Student: The target is an HTH lysR-type domain-containing protein from Pseudomonadota.

Target sequence: MKPPKLRLKLTFDSGLTVGPGKADLLQGIAAEGSISAAGRRMKMSYKRAWMLVEEMNAVFEAPLVESSRGGASGGGARLTATGEAVLAHYRRLEAITLEQGASEIAGITQLLKPQAD

Starting nanobody, numbered sequentially: QVQLQESGGGLVQAGGSLRLSCAASGRISFIYYMGWYRQAPGKERELVATIYSGGSTNYADSVRGRFTIARDNAKNTVYLQMNSLNPEDTAVYYCNALIELRGSKLAKDYWGQGTQVTVSS

In silico complex, binder last:
Amino acid sequence: MKPPKLRLKLTFDSGLTVGPGKADLLQGIAAEGSISAAGRRMKMSYKRAWMLVEEMNAVFEAPLVESSRGGASGGGARLTATGEAVLAHYRRLEAITLEQGASEIAGITQLLKPQAD
Amino acid sequence: QVQLQESGGGLVQAGGSLRLSCAASGRISFIYYMGWYRQAPGKERELVATIYSGGSTNYADSVRGRFTIARDNAKNTVYLQMNSLNPEDTAVYYCNALIELRGSKLAKDYWGQGTQVTVSS
Repeated sequence: MKPPKLRLKLTFDSGLTVGPGKADLLQGIAAEGSISAAGRRMKMSYKRAWMLVEEMNAVFEAPLVESSRGGASGGGARLTATGEAVLAHYRRLEAITLEQGASEIAGITQLLKPQAD
Repeated sequence: QVQLQESGGGLVQAGGSLRLSCAASGRISFIYYMGWYRQAPGKERELVATIYSGGSTNYADSVRGRFTIARDNAKNTVYLQMNSLNPEDTAVYYCNALIELRGSKLAKDYWGQGTQVTVSS
């Protein structure tokens, strides 16, 4: 049996949420160097990816993602220092939760009905 | 499986320099950060320096200006250049990294075995 997927969402008083979708987008931008490539990696439209980036950039003290001027291939994007830190904190929170919460996850798991393959 | 291999520790006189290195090996998909912690006898483990995926760095106040962290992305290796060492820098230095393995969506913290740095007066 595979372990369950952990999907953590931080919800702030401002209404901002930071969850696996936004974290995956930040990671994709870090890995691919563009918002459009990150979106394709997630099967997310460019418009949706861009809107999530703008949402995040609007609420932190510094932007998380900055664009870079592109040549023939169009514009690129990268994480700022703030964006790198947000992504790392979120991923570490996931790791802590899975490591420290393993017995609780197991407790829930053992109350599930058996599944067919 | 990830291994963090540390090297470069040892004995050095006060005012001297050392360079630590730590290489990450395994089927790595992404490294969110690499860095160094240290633990002196009888003290809590403390952060020394971190370098993030895009090269941004963070330093403890006690080492700012004296230590420099750098990364070789091609080798998945992080370096800590330690200058102007004093006896209070004596500690076991641990490499630390938050790494996602290929085939896994979950990052984990990994730790090296530790390397001793001793600064004599």

The structures and binding effects here are computed estimates that only experiments could confirm.

Is Y52M in the nanobody predicted to weaken binding?

Tutor: Yes, it is. Tyr52 in CDR2 lies against Glu84, Ala85 and Ala88 on a target helix, and a flexible methionine probably covers that patch less well than a flat ring. The variant has no reliable predicted placement, so the starting design remains the template, our best so far.

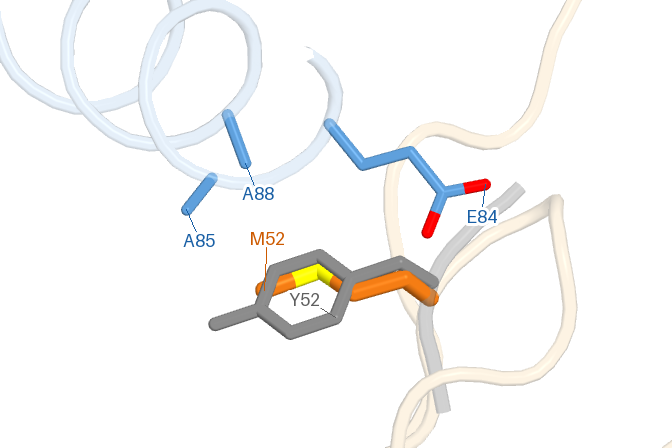
Y52M beside target Glu84, Ala85 and Ala88, with the old side chain gray, the new one orange and target residues blue. Dashes in these pictures mark polar contacts in a single prediction; the discussion ignores those that don't recur across predictions.

Student: What would you expect D109E to do to binding strength, if anything?

Tutor: Probably strengthen it. This CDR3 residue forms a salt bridge with target Arg92 both before and after the change. Glutamate's extra methylene may let the charges meet more comfortably, though the contacts alone don't explain the gain. D109E enters the template.

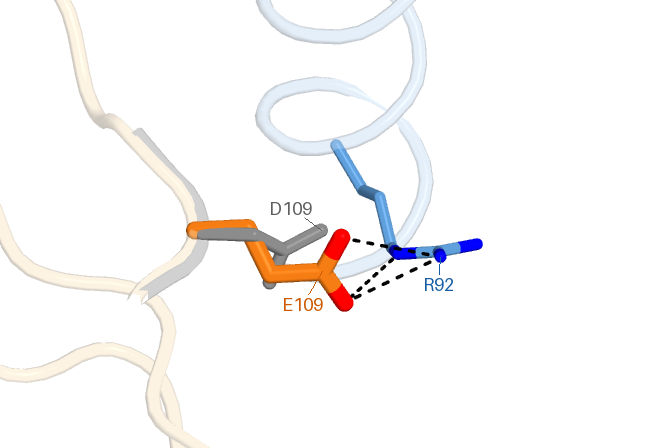
D109E beside target Arg92.

Student: Does the G54N variant gain or lose predicted affinity compared with the template?

Tutor: It loses a great deal. The backbone of Gly54 in CDR2 hydrogen-bonds to target Glu84. The variant's position on the target is uncertain, but a side chain here may crowd the interface or disturb a turn that relies on glycine's flexibility.

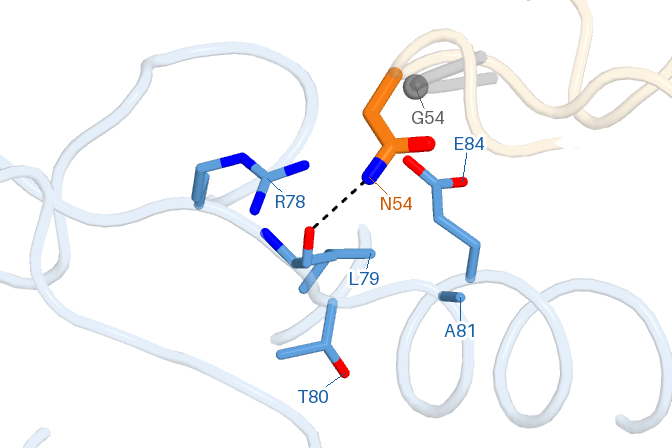
G54N with target Arg78, Leu79, Thr80, Ala81 and Glu84.

Student: Does F30K weaken binding in the predictions?

Tutor: Yes, severely. Phe30 in CDR1 rests on target Gln27 and Ala30, and with lysine no dependable binding arrangement emerges. A charged, flexible chain is presumably a poor substitute for a broad nonpolar ring there.

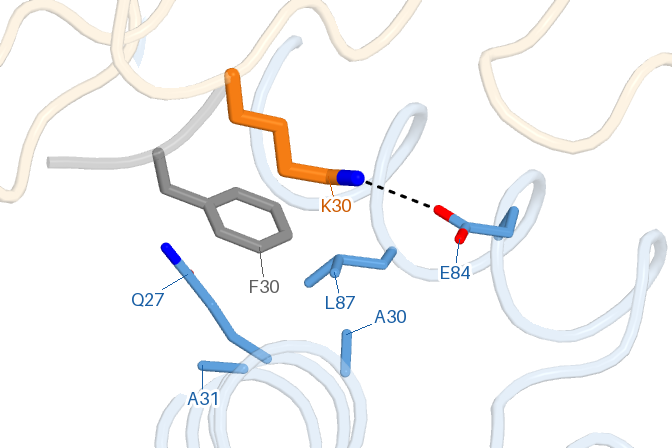
F30K with target Gln27, Ala30, Ala31, Glu84 and Leu87.

Student: What effect would you expect from Y52T?

Tutor: Probably much weaker binding. Threonine touches and hydrogen-bonds to target Glu84, but gives up the tyrosine's contact with Ala85 and Ala88. The nanobody's Ser56 also loses its backbone hydrogen bond to Glu84. The new bond apparently cannot make up for those losses.

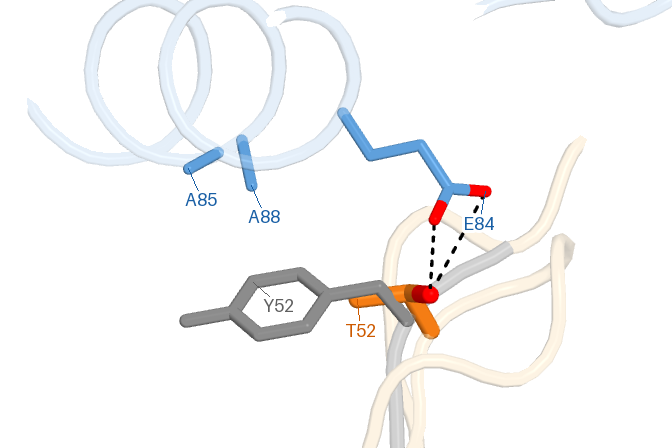
Y52T beside target Glu84, Ala85 and Ala88.

Student: Explain whether L98F gains or loses affinity.

Tutor: It is predicted to lose affinity. The nanobody's Leu98, in CDR3, sits against target Arg91 and Arg92. Phenylalanine keeps those contacts and reaches target Ala95, which the nanobody's Leu106 now touches too. The added contacts don't explain the loss, though the rigid ring may fit less comfortably than leucine.

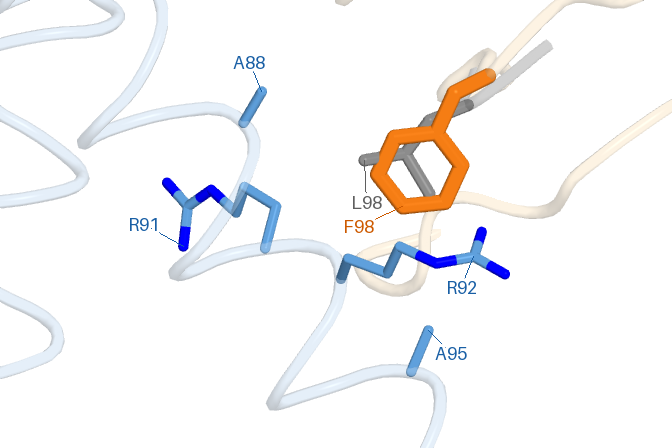
L98F with target Ala88, Arg91, Arg92 and Ala95.

Student: Is E109R expected to weaken binding?

Tutor: Yes, greatly. It removes the acid that pairs with target Arg92 and puts a positive charge in its place. The resulting complex is too uncertain to interpret, but a lost salt bridge and repulsion between arginines are the likely causes.

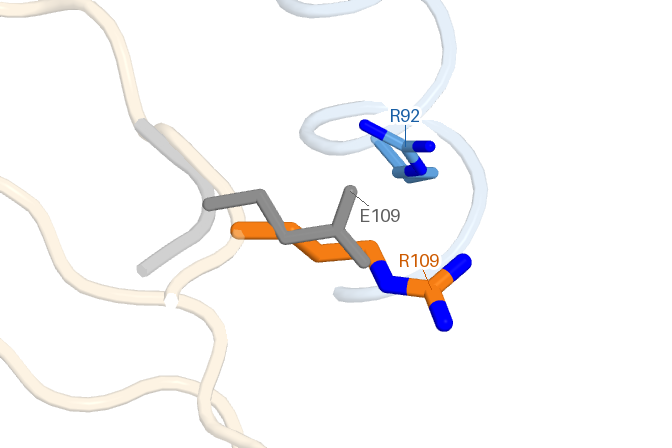
E109R beside target Arg92.

Student: What should S56D do to the strength of binding?

Tutor: Probably weaken it. Ser56 in CDR2 touches target Ala81 and hydrogen-bonds to Glu84 through both backbone and side chain. Aspartate stays against Ala81 and bonds to its backbone, but loses the bonds to Glu84 and brings a like charge close to it. A neutral hydrogen-bond donor seems the better partner for that acid.

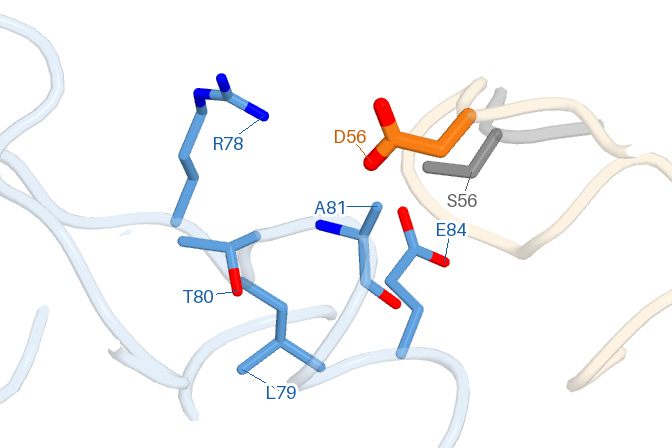
S56D with target Arg78, Leu79, Thr80, Ala81 and Glu84.

Student: Does Y33W gain or lose affinity relative to the template?

Tutor: It loses affinity in the predictions. Tyr33 in CDR1 contacts target Ala88 and hydrogen-bonds to Arg92. Tryptophan keeps the Ala88 contact but not the bond, which suggests that the tyrosine hydroxyl matters more than a larger ring.

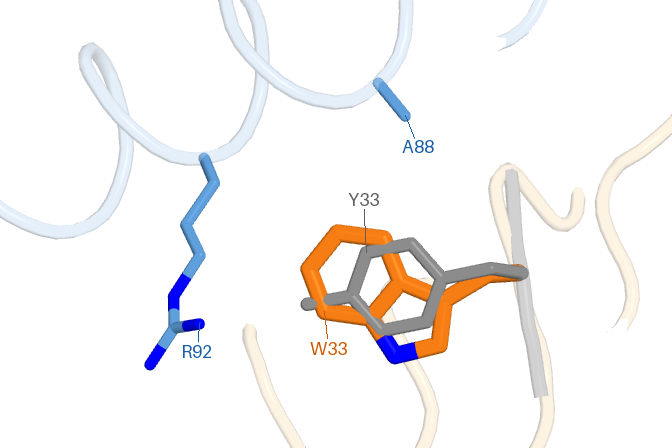
Y33W beside target Ala88 and Arg92.

Student: Would F30L weaken binding?

Tutor: Yes, that is the prediction. Where phenylalanine covers target Gln27 and Ala30, leucine only grazes Gln27, and the nanobody's Glu100 loses its hydrogen bond to Gln27. Leucine does less harm than lysine, but nonpolar character alone seems insufficient without the ring's reach.

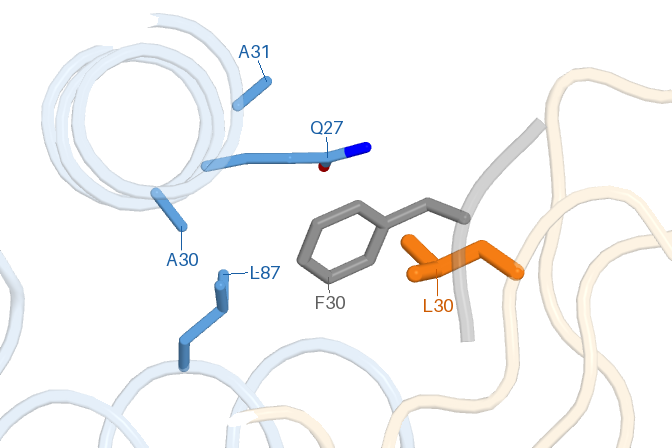
F30L with target Gln27, Ala30, Ala31 and Leu87.

Student: What do you expect Y32F to do, if anything?

Tutor: Probably strengthen binding. Tyr32 in CDR1 lies against target Gln27, Leu87 and Arg91 and hydrogen-bonds to Gln27 and Arg91. Phenylalanine gives up those bonds, keeps the packing and adds Ala88. Without the hydroxyl, the ring may settle more snugly, and there is no polar group to strip of water. Y32F joins D109E in the template.

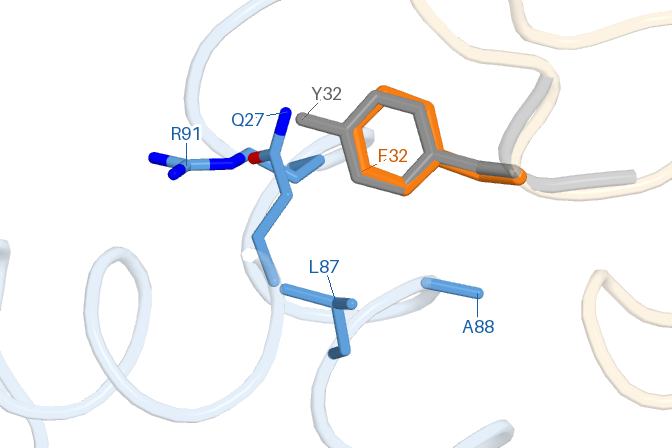
Y32F among target Gln27, Leu87, Ala88 and Arg91.

Student: Explain how Y52E compares with the template in affinity.

Tutor: Its predicted affinity is far lower, and it cannot be placed on the target with any certainty. Glutamate removes the ring covering target Glu84, Ala85 and Ala88, and would probably be repelled by Glu84. Like methionine and threonine, it points to a preference for an aromatic side chain here.

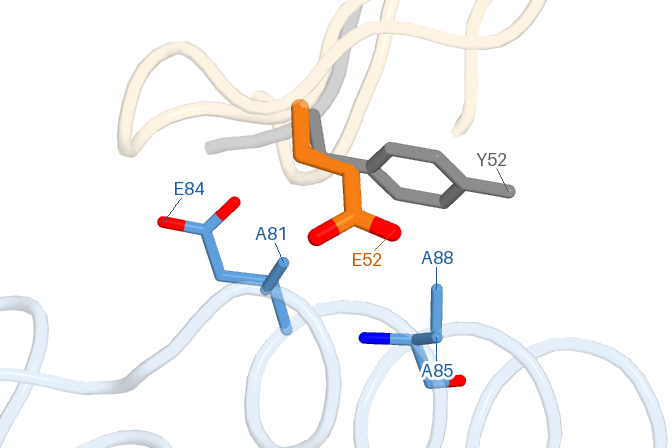
Y52E, laid onto the earlier design's pose, with target Ala81, Glu84, Ala85 and Ala88.

Student: Is L106Y predicted to weaken binding?

Tutor: No, to strengthen it. Leu106 in CDR3 touches only the target's Leu98. Tyrosine keeps that contact, extends to target Glu94 and Leu6, and hydrogen-bonds to the backbone of Leu6. It thus links a helix to a loop near the target's N-terminus, which plausibly accounts for the gain. The template now carries Y32F/L106Y/D109E.

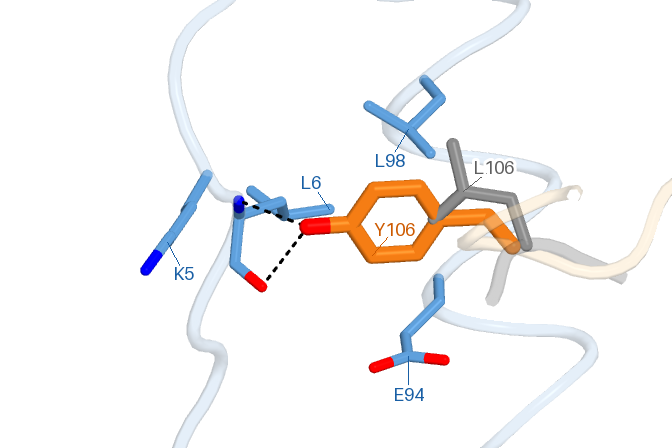
L106Y with target Lys5, Leu6, Glu94 and Leu98.

Student: What would you expect from Y106D?

Tutor: Probably weaker binding. Aspartate still touches target Leu98, but loses the tyrosine's packing against Leu6 and Glu94 and its bond to the Leu6 backbone. The nanobody's Tyr33 also stops touching and hydrogen-bonding to target Arg92. A short, charged side chain seems unable to span this site.

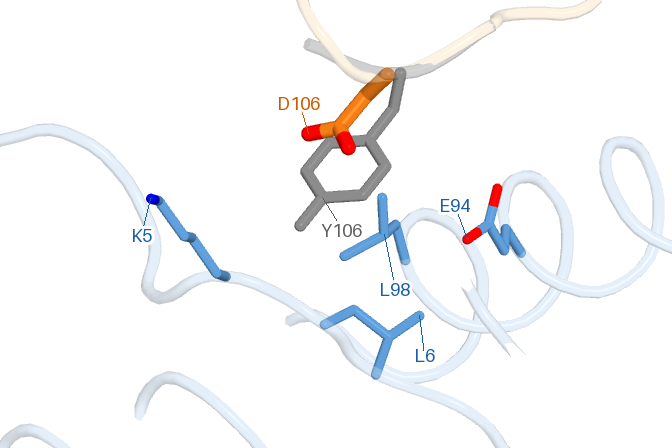
Y106D with target Lys5, Leu6, Glu94 and Leu98.

Student: Does the F32W variant gain or lose affinity?

Tutor: It suffers a large predicted loss. Tryptophan still meets target Gln27, Leu87 and Arg91, but no longer Ala88. The nanobody's Phe30 also comes away from target Gln27 and Ala30, and its Glu100 loses the bond to Gln27. The larger ring appears to push its neighbors out of place.

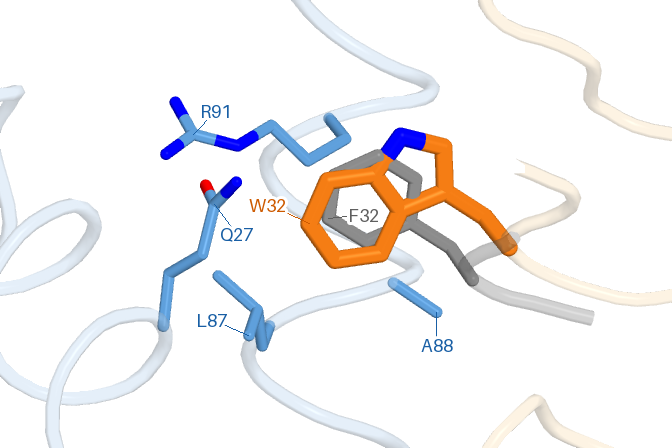
F32W among target Gln27, Leu87, Ala88 and Arg91.

Student: Does L101A weaken the modelled binding?

Tutor: No, binding looks essentially unaffected. Neither leucine nor alanine at this CDR3 position makes lasting contact with the target, so there is presumably little to lose. The template keeps Leu101.

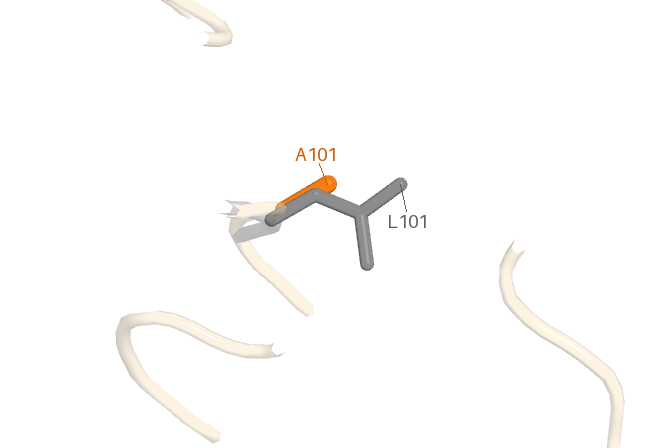
L101A, with no target residue near enough to be drawn.

Student: What is F32S likely to do to binding strength?

Tutor: Probably weaken it. Serine keeps the contact with target Ala88 but loses Gln27, Leu87 and Arg91. The nanobody's Phe30 picks up target Leu87, while its Tyr33 no longer rests against Arg92. Serine seems to underfill a space that tryptophan overfills and that phenylalanine suits better than tyrosine.

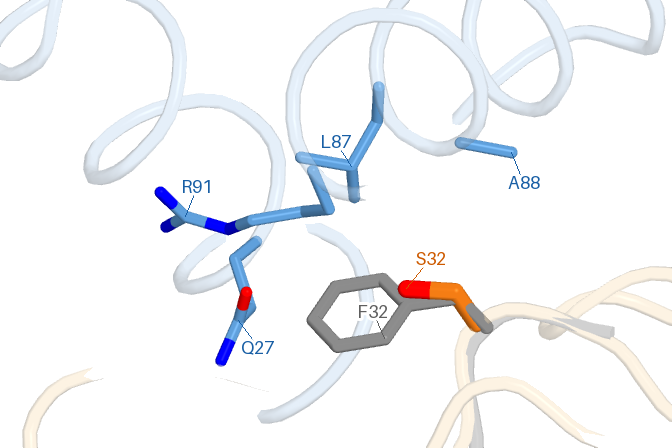
F32S among target Gln27, Leu87, Ala88 and Arg91.

Student: Explain whether L98Q gains or loses affinity against the template.

Tutor: It is predicted to lose a lot. Glutamine abandons leucine's contacts with target Arg91 and Arg92, instead touching Ala88 and hydrogen-bonding to its backbone. Elsewhere, the nanobody's Tyr33 loses its packing on Arg92, Tyr52 leaves Ala88, and Ser56 loses its backbone bond to Glu84. Since phenylalanine also falls short, the site seems to prefer a medium-sized aliphatic group against the arginines' hydrocarbon stems.

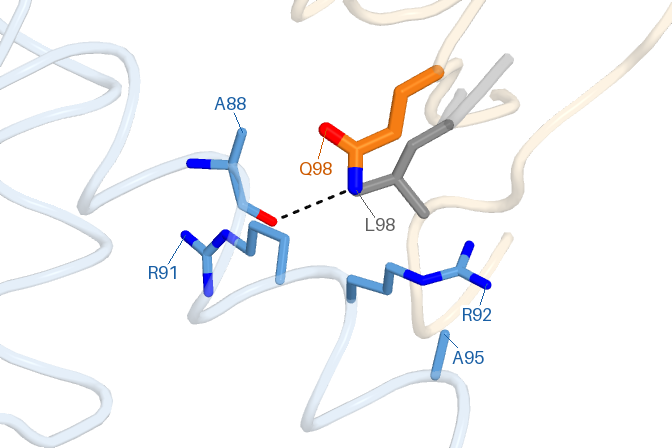
L98Q with target Ala88, Arg91, Arg92 and Ala95.

Student: Which design is best overall?

Tutor: The Y32F/L106Y/D109E variant. It is predicted to bind far better than the starting nanobody, and its interface is modelled with confidence.

Its sequence is: QVQLQESGGGLVQAGGSLRLSCAASGRISFIFYMGWYRQAPGKERELVATIYSGGSTNYADSVRGRFTIARDNAKNTVYLQMNSLNPEDTAVYYCNALIELRGSKYAKEYWGQGTQVTVSS

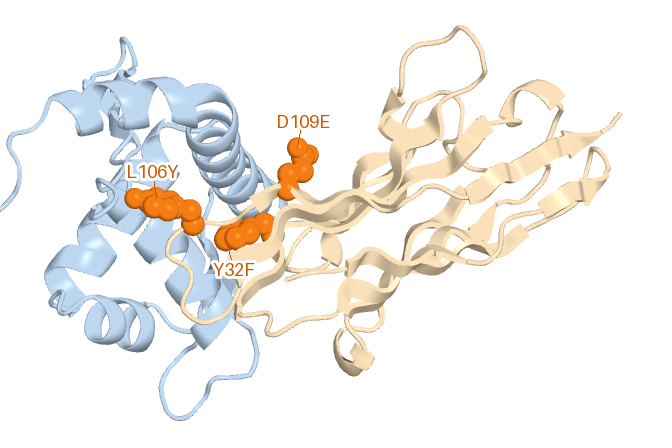
The whole final complex, with the target pale blue, the nanobody pale orange and side chains that differ from the start as orange spheres.

Student: What does this target want from a binder?

Tutor: The predictions favor well-fitted rings over its alanine-rich helical surface. In CDR1, that means Phe30 against target Gln27, Ala30 and Ala31, Phe32 among Gln27, Leu87, Ala88 and Arg91, and Tyr33 on Ala88 with a hydrogen bond to Arg92. In CDR2, they favor Tyr52 across target Glu84, Ala85 and Ala88, with the small, neutral Gly54 and Ser56 bonding to Glu84.

In CDR3, they favor leucine at 98 against target Arg91 and Arg92, tyrosine at 106 reaching target Leu6, Glu94 and Leu98, and an acid at 109, preferably glutamate, paired with Arg92. The nanobody's Glu100 bonds to target Gln27, though no variant tests it directly, while position 101 tolerates alanine.

The predictions argue against acids near target Glu84, a positive charge facing Arg92, and smaller or charged replacements for the rings. They also disfavor extra bulk at nanobody positions 32, 33, 54 and 98, and glutamine at 98. A new hydrogen bond is no guarantee of better predicted binding when it displaces existing contacts.